Researcher: The surface our antibody Fv is to cover is a patch of strands and adjoining loops on beta-L-arabinobiosidase (HypBA2) from Bifidobacterium longum subsp. longum.

The target sequence is: TNVDSASKSTTNVAKDADVTGTTYAEKDTNYPAKNAVDGKTVMESFWGTKGSENKTDTLNIKFKDGKQKIDDIRLYFYQSSSSQTISGYAEPANYKLEYQKDDGTWAPIADQVRTPNYAGANYNRIQFTPVETTTIRVTFTPQAGMAVGVKEIEAYNT

The starting binder is: VH: QVQLVQSGAEVKKPGASVKVSCKAFGYTFTGHWLHWVRQAPGQGLEWVGWINPNSGDTNYAQKFQGRVTMTRDTSISTAYMELSRLRSDDTAVYYCARVRWGYDAFDIWGQGTMVTVSS VL: DIQMTQSPSSVSASVGDRVTIACRASQSISSYLNWYQQRPGKAPQLLIYAASSLQSGVPSRFSGSGSGTDFTLTINSLQPEDFATYYCQQSYYTPWTFGGGTKLEIK

Modelled complex:
Amino acid sequence: TNVDSASKSTTNVAKDADVTGTTYAEKDTNYPAKNAVDGKTVMESFWGTKGSENKTDTLNIKFKDGKQKIDDIRLYFYQSSSSQTISGYAEPANYKLEYQKDDGTWAPIADQVRTPNYAGANYNRIQFTPVETTTIRVTFTPQAGMAVGVKEIEAYNT
Amino acid sequence: QVQLVQSGAEVKKPGASVKVSCKAFGYTFTGHWLHWVRQAPGQGLEWVGWINPNSGDTNYAQKFQGRVTMTRDTSISTAYMELSRLRSDDTAVYYCARVRWGYDAFDIWGQGTMVTVSS
Amino acid sequence: DIQMTQSPSSVSASVGDRVTIACRASQSISSYLNWYQQRPGKAPQLLIYAASSLQSGVPSRFSGSGSGTDFTLTINSLQPEDFATYYCQQSYYTPWTFGGGTKLEIK
């Protein structure tokens, strides 16, 4: 990784990340966690929590190329808004971002500027003081009676 | 106690509009999607559409496109369904129904609102 | 739209009998199939969700099975309060569609 480089990367370091440790895989396997890191923001390529009995679910993203410096996360939700879409999905009530420290413990990502400053129905950009980490996780609190669908999570050093 | 309470019965003439209300009690209104389902006398259940009370987004069955409008007022935990250009075959009981926590099923139903369209 | 076909449209049975109601989807809906009971003059009530999961408070004499396109509701040891109409409903794709109903009459 290039911590002090004069240039910034436009590479999405979350693409094809290891999602092992994600707390729920849909029972029917139609919407597995890997869909959140496959580089596609299309309607039916998402990680879905439909059927989960957990009060929250966590998407775990271990970067393919090891430790990365990141300061920008982009998060795309699936929502059921057309006549031929998978039903029962809405943006979460809230979400929490954490990174893994070198000792294996988790810390919150500090100094976040969220655009929008709530969980937006589709696109969310979260900018923050850079962290260096191998792994991020996002914990989603769903709206009651709904499931959370994550079309993509992207991570950048901008 | 969790419940949905609907407005009272309506009698309308063909060509008129009707607006049915559905007030939520005992749960977080914006945390559950609401659907509207109708039932003509002696007939089965027919899906009309849904509203996401958090966002206000809606989706309507094709049969009702252009004639139905679903709205909500989150400050009073109330959803509305308005059906316009009524005709006699719109005579039905109209139900609002809440989507269950954790799975797409209707776990709480309103008591129903009879709408009668007659000349 | 996904068409839901129930059979039979009505059935007469005695208290204590076992009754089976079938529901068929026009295309696969995985296990996204729900069953409702509607007593005369009342709103429907959820019995079974996800093809086979009993809603809280529903007696164990009710059971559901199936996946894909073919589903079954079974009532074991029929009771007088089970006189009602039963509807299946898919929640896989909008519009969420219902079967035509099965009216259960007690002899």
């Amino acid at each position: 990784t290039n911590v002090d480089s004069a240039s910034k990367s436009t590479t999405n370091v979350a693409k094809d990340a290891d999602v092992t440790g994600t707390t729920y895989a849909e029972k029917d396997t139609n919407y597995p966690a890997k869909n959140a890191v496959d580089g596609k923001t299309v309607m039916e390529s998402f990680w879905g929590t439909k059927g989960s009995e957990n009060k929250t679910d966590t998407l775990n993203i271990k970067f393919k190329d090891g430790k990365q410096k990141i300061d920008d996360i982009r998060l795309y939700f699936y929502q059921s808004s057309s006549s031929q879409t998978i039903s029962g999905y809405a943006e979460p009530a809230n979400y929490k971002l954490e990174y893994q420290k070198d000792d294996g413990t988790w810390a919150p990502i500090a100094d976040q500027v969220r655009t929008p400053n709530y969980a937006g129905a589709n696109y969310n950009r979260i900018q923050f003081t850079p962290v260096e980490t191998t792994t991020i996780r996002v914990t989603f609190t769903p709206q009651a009676g709904m499931a959370v669908g994550v079309k993509e999570i992207e991570a950048y050093n901008t | 106690q969790v419940q949905l309470v609907q407005s009272g019965a309506e009698v309308k003439k063909p060509g008129a509009s009707v607006k049915v209300s559905c007030k939520a009690f005992g749960y977080t209104f914006t945390g559950h999607w609401l659907h509207w389902v109708r039932q003509a006398p002696g007939q089965g259940l027919e899906w009309v559409g849904w509203i996401n009370p958090n966002s206000g987004d809606t989706n309507y069955a094709q049969k009702f496109q252009g004639r139905v409008t679903m709205t909500r007022d989150t400050s009073i935990s109330t959803a509305y369904m308005e059906l316009s250009r009524l005709r006699s075959d719109d005579t039905a009981v109209y139900y609002c129904a809440r989507v269950r926590w954790g799975y797409d099923a209707f776990d709480i139903w309103g008591q129903g609102t009879m709408v009668t369209v007659s000349s | 739209d996904i068409q839901m076909t129930q059979s039979p449209s009505s059935v007469s049975a005695s208290v204590g009998d076992r009754v089976t109601i079938a529901c068929r989807a026009s295309q696969s809906i995985s296990s996204y199939l729900n069953w409702y009971q509607q007593r005369p003059g009342k709103a429907p009530q959820l019995l079974i969700y996800a093809a086979s999961s009993l809603q809280s408070g529903v007696p164990s004499r009710f059971s559901g099975s199936g996946s894909g396109t073919d589903f079954t509701l079974t009532i074991n040891s029929l009771q007088p309060e089970d006189f009602a109409t039963y509807y299946c409903q898919q929640s896989y794709y909008t519009p969420w569609t219902f079967g035509g109903g099965t009216k259960l009459e007690i002899k």

Modeller: Every gain, loss or lack of change I describe is a computational estimate, and the structures too are computed rather than measured. Numbering runs sequentially along each chain, and VH or VL marks binder residues. The starting design has no reliably predicted position on the target.

Researcher: What does VL S30N/S91H/Y93A do?

Modeller: It is predicted to leave binding just as poor. These substitutions in CDR-L1 and CDR-L3 yield no dependable placement, so there are no contacts to interpret. The starting design remains the current lead.

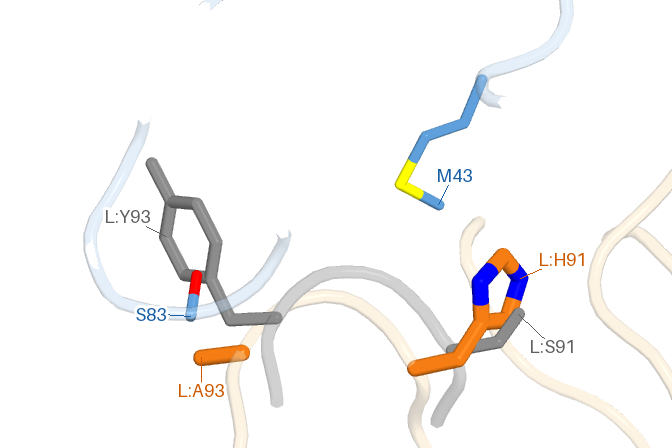
VL S91H/Y93A with target M43 and S83, the old binder overlaid on the new pose, showing old side chains in gray, new ones in orange and target residues in blue. Each close-up shows one of several predicted models, with close polar atoms joined by dashes; the text follows the consensus of the predictions, so the two can differ.

Researcher: And VH W33A?

Modeller: Predicted binding is no better. Removing this large CDR-H1 ring leaves the binder's position unresolved.

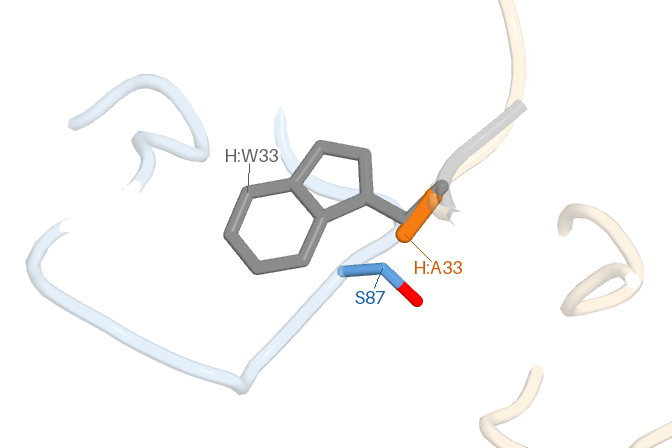
VH W33A with target S87, the old binder overlaid on the new pose.

Researcher: What about VH W33Y/V99E?

Modeller: Again, no change in binding is predicted. A smaller aromatic in CDR-H1 and an acid in CDR-H3 produce no trustworthy interface.

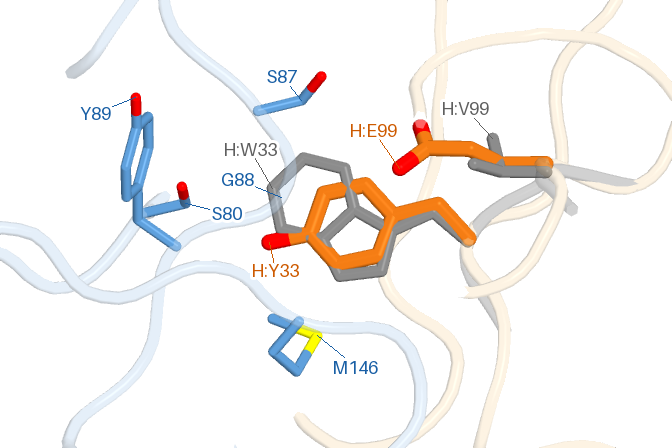
VH W33Y/V99E with target S80, S87, G88, Y89 and M146, the old binder overlaid on the new pose.

Researcher: How does VH W33Y/A105Y fare?

Modeller: This candidate is predicted to bind as poorly as the start. Even with an extra ring in CDR-H3, its placement is uncertain, and neither substitution is kept.

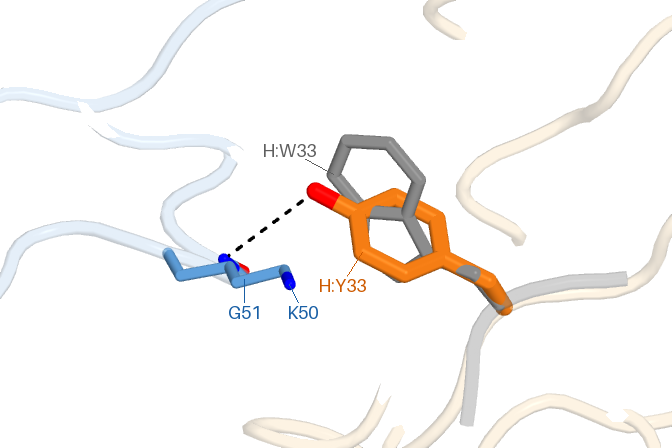
VH W33Y with target K50 and G51, the old binder overlaid on the new pose.

Researcher: What comes of VH W33A with VL S53R/Y92W/T94Y?

Modeller: The combination is predicted to improve binding greatly and becomes the current lead. A defined interface now appears. VL R53 in CDR-L2 forms a salt bridge with target D111. In CDR-L3, VL W92 lies against target K96, E98 and T139, while VL Y94 rests on target T141.

Broad rings plausibly suit these strands because they can cover threonine methyl groups and the carbon stems of lysine and glutamate. VH A33 makes no consistent contact and does not help alone, which suggests that the VL substitutions are needed, though none is isolated.

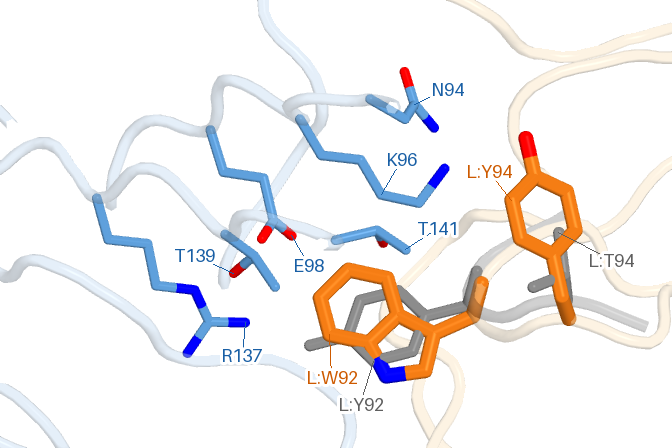
VL Y92W/T94Y with target N94, K96, E98, R137, T139 and T141, the old binder overlaid on the new pose.

Researcher: What does VL Q27E do on that background?

Modeller: Its predicted effect on binding is neutral. Neither glutamine nor glutamate at this CDR-L1 position steadily engages the target, so the added charge apparently has no partner. It is not kept.

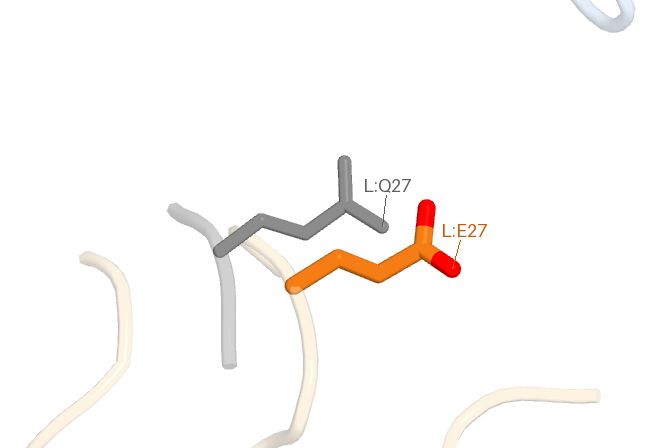
VL Q27E, with no target residue near enough to be drawn.

Researcher: And VH N54Y with VL Q27E?

Modeller: Binding is expected to stay about the same. At VH 54 in CDR-H2, tyrosine leans on target Y118, as asparagine already does, and VL E27 remains unengaged. A salt bridge appears between VH R100 and target D111 without evident benefit. The current lead stands.

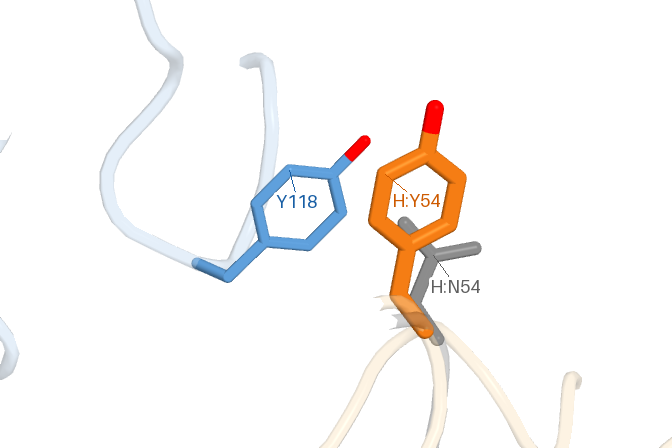
VH N54Y with target Y118.

Researcher: What happens with VL Y93T/W96Y?

Modeller: This CDR-L3 pair is predicted to improve binding, and both substitutions enter the current lead. Where VL Y93 sits against target T56, threonine only grazes it. VL Y96 brushes target N94 and K96, where the tryptophan has no stable contact.

Elsewhere, VH W50 meets target A93 and VH P53 meets target Y118. However, VH Y103 leaves target A110, VH D104 loses its salt bridge to target K96, and VH D57 approaches the similarly negative target E91. The smaller side chains may let the binder settle differently, but these mixed contacts do not clearly explain the gain.

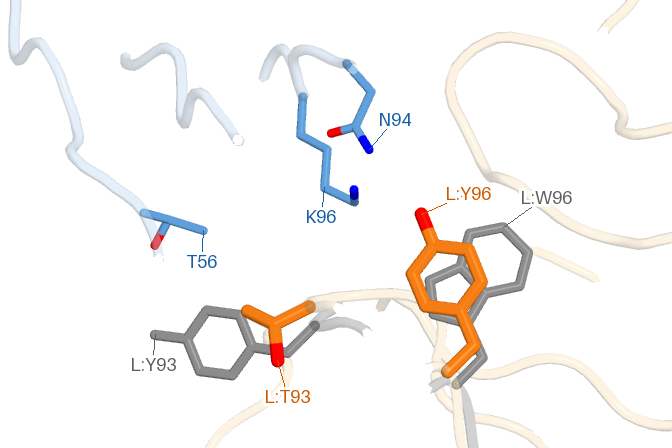
VL Y93T/W96Y with target T56, N94 and K96.

Researcher: How about VH D57N with VL Q27E/T93Y?

Modeller: Predicted binding hardly moves, so none is kept. In CDR-H2, VH N57 removes the like charge near target E91 and skims target Y118. VL E27 just reaches target K55, and VL Y93 replaces threonine's light contact with packing against target K55, T56 and T141. Meanwhile, VH gains hydrogen bonds to target N117 but loses others to target Y118, along with packing on target A93. These changes may cancel.

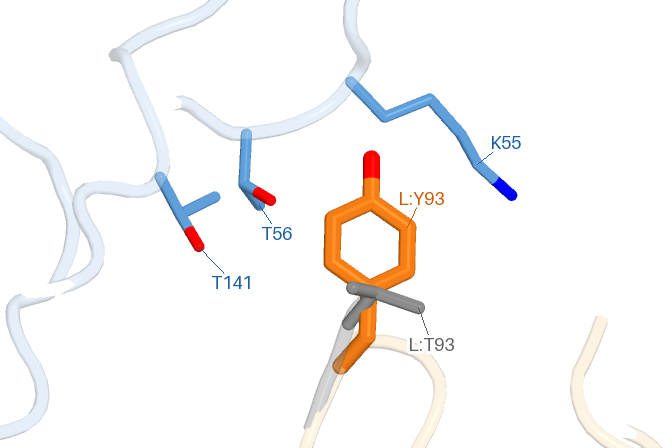
VL T93Y with target K55, T56 and T141.

Researcher: And VH A33L with VL T93Y?

Modeller: This too is predicted to leave binding about level, and the current lead stays. VH A33 has a faint contact with target Y118 that leucine does not keep. VL Y93 again covers target K55, T56 and T141, while VH hydrogen bonds around target N117 and Y118 rearrange with no apparent net gain.

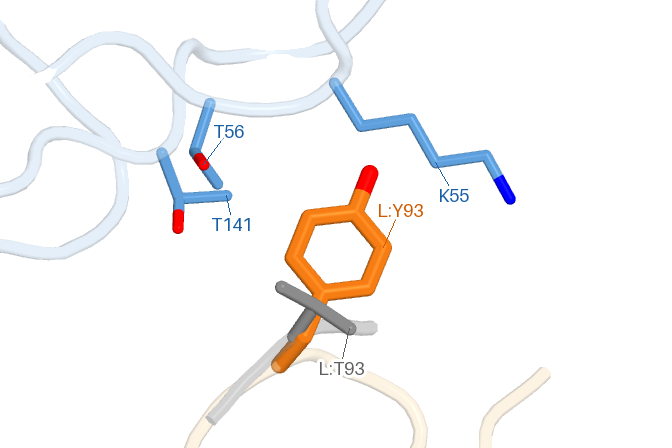
VL T93Y beside target K55, T56 and T141.

Researcher: What does VH W101H do?

Modeller: It is predicted to impair binding severely and is discarded. VH W101 in CDR-H3 presses against target loop residues N117 and Y118, and with histidine the whole binder loses its reliable placement. The smaller, more polar ring probably cannot replace tryptophan's broad packing surface.

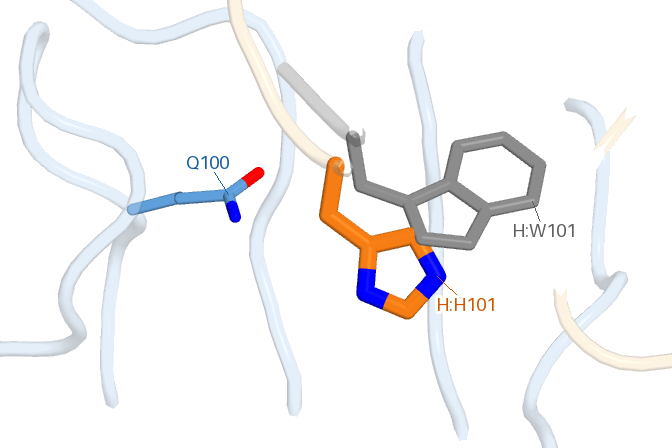
VH W101H with target Q100, the old binder overlaid on the new pose.

Researcher: What about VL T93Y alone?

Modeller: Modelled binding is essentially unchanged, so threonine stays. Tyrosine extends a glancing contact with target T56 into packing across target K55, T56 and T141. Yet VH W50 leaves target A93, and VH P53 and N54 leave target Y118. Extra contact on VL seems to come at the expense of VH.

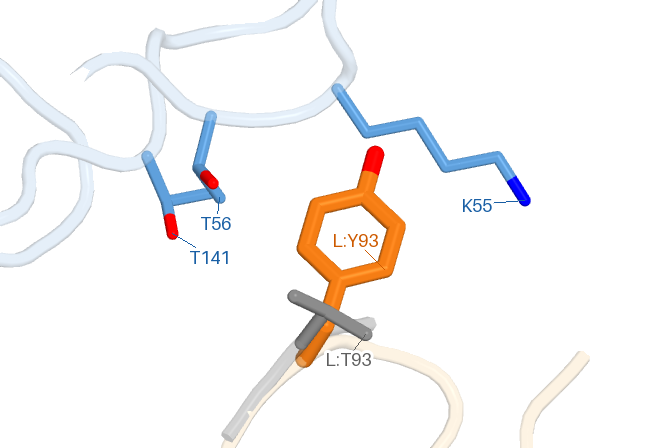
VL T93Y shown with target K55, T56 and T141.

Researcher: How does VH W101L with VL P95Q fare?

Modeller: The pair is predicted to impair binding sharply and is dropped. VH W101's packing against target N117 and Y118 and VL P95's slight contact with target K55 give way to an unresolved interface. Taken with the histidine result, this suggests that VH 101 needs a large flat ring, although losing the CDR-L3 proline's rigidity could also contribute.

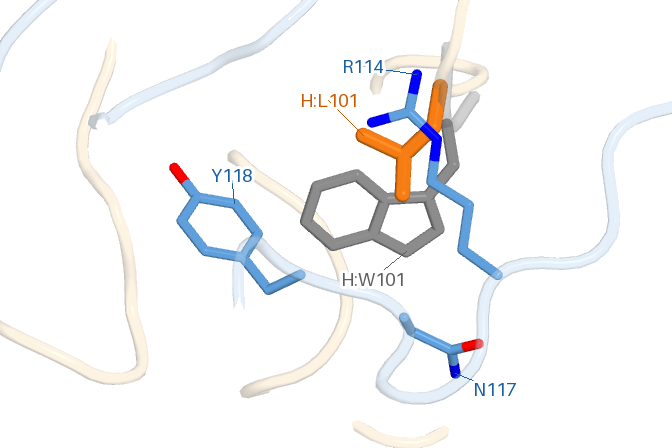
VH W101L with target R114, N117 and Y118.

Researcher: And VH D57N with VL R53W?

Modeller: Together they are predicted to improve binding, making this candidate the current lead. VH N57 exchanges a likely repulsion from target E91 for a hydrogen bond to target Q143. VL W53 gives up arginine's salt bridge with target D111 to lie on target P108 and A110, nonpolar residues well suited to a ring. VL W92 loses a backbone hydrogen bond to target K96.

VH D57N also appears in an earlier neutral candidate, which hints that the tryptophan matters. The bond to target Q143 is absent there, however, so neither substitution can take sole credit.

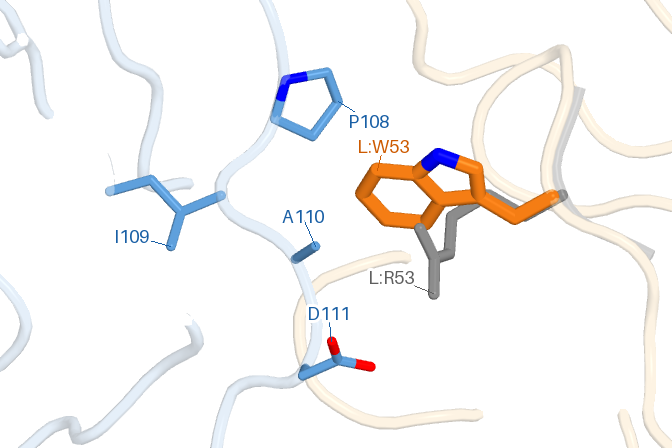
VL R53W with target P108, I109, A110 and D111.

Researcher: What comes of VH Y103N with VL Y32V/Y94E?

Modeller: These substitutions are predicted to impair binding heavily, and the current lead stands. VH Y103 in CDR-H3 fits against target P108 and Q112 and hydrogen-bonds to the backbone of target I109 and D111, whereas asparagine merely skims that area. VL Y32 in CDR-L1 spans target K96, E98 and P108 and bonds to the backbone of target L97, but valine retains only the proline contact. VL Y94 engages target K55, N94 and T141, while glutamate just brushes the lysine.

VL D1 also loses its salt bridge to target K55, and VL W53 leaves target P108. New polar contacts from VH N52, R100 and D104 do not compensate. The shorter side chains probably cannot combine packing and hydrogen bonding as tyrosine does, though their individual costs are unknown.

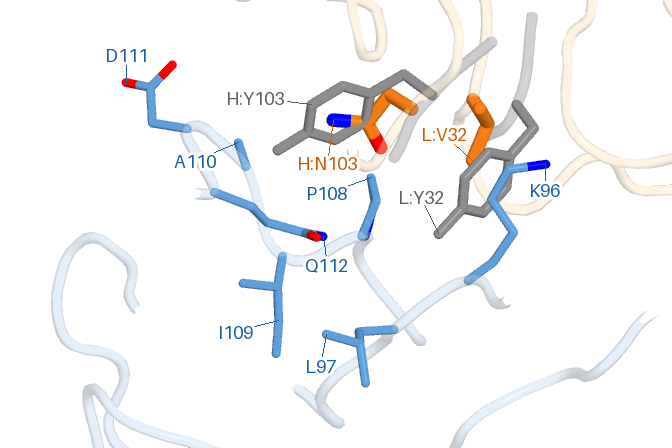
VH Y103N and VL Y32V with target K96, L97, P108, I109, A110, D111 and Q112.

Researcher: Which design comes out best overall?

Modeller: The one carrying VH W33A/D57N and VL S53W/Y92W/Y93T/T94Y/W96Y. It is predicted to bind far better than the start, with a confidently modelled interface.

Its sequence is: VH: QVQLVQSGAEVKKPGASVKVSCKAFGYTFTGHALHWVRQAPGQGLEWVGWINPNSGNTNYAQKFQGRVTMTRDTSISTAYMELSRLRSDDTAVYYCARVRWGYDAFDIWGQGTMVTVSS VL: DIQMTQSPSSVSASVGDRVTIACRASQSISSYLNWYQQRPGKAPQLLIYAASWLQSGVPSRFSGSGSGTDFTLTINSLQPEDFATYYCQQSWTYPYTFGGGTKLEIK

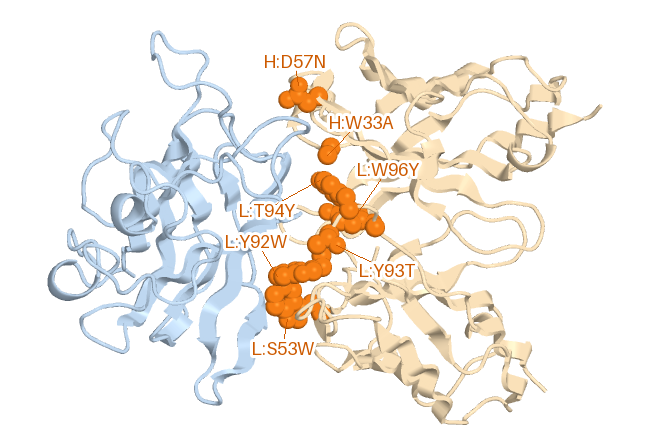
The whole final complex, with the target in pale blue, the binder in pale orange and side chains that differ from the start as orange spheres.

Researcher: So what does this target want from a binder?

Modeller: The predictions favor aromatic side chains spread across its strands and loops. VL Y32 and W92 cover target K96 and E98, VL Y94 covers target T141, and VL W53 and VH Y103 share target P108. The clearest individual case is tryptophan at VH 101, against target N117 and Y118.

Polar partners complete the modelled interface: VH N54 with target Y118, an uncharged VH N57 with target Q143, VL S30 with target E98, and VL D1 with target K55. An acid at VL 27 or a ring at VH 54 or VL 93 offers no evident advantage. Above all, the predictions argue against shrinking VH W101 or replacing the tyrosines at VH 103, VL 32 and VL 94 together.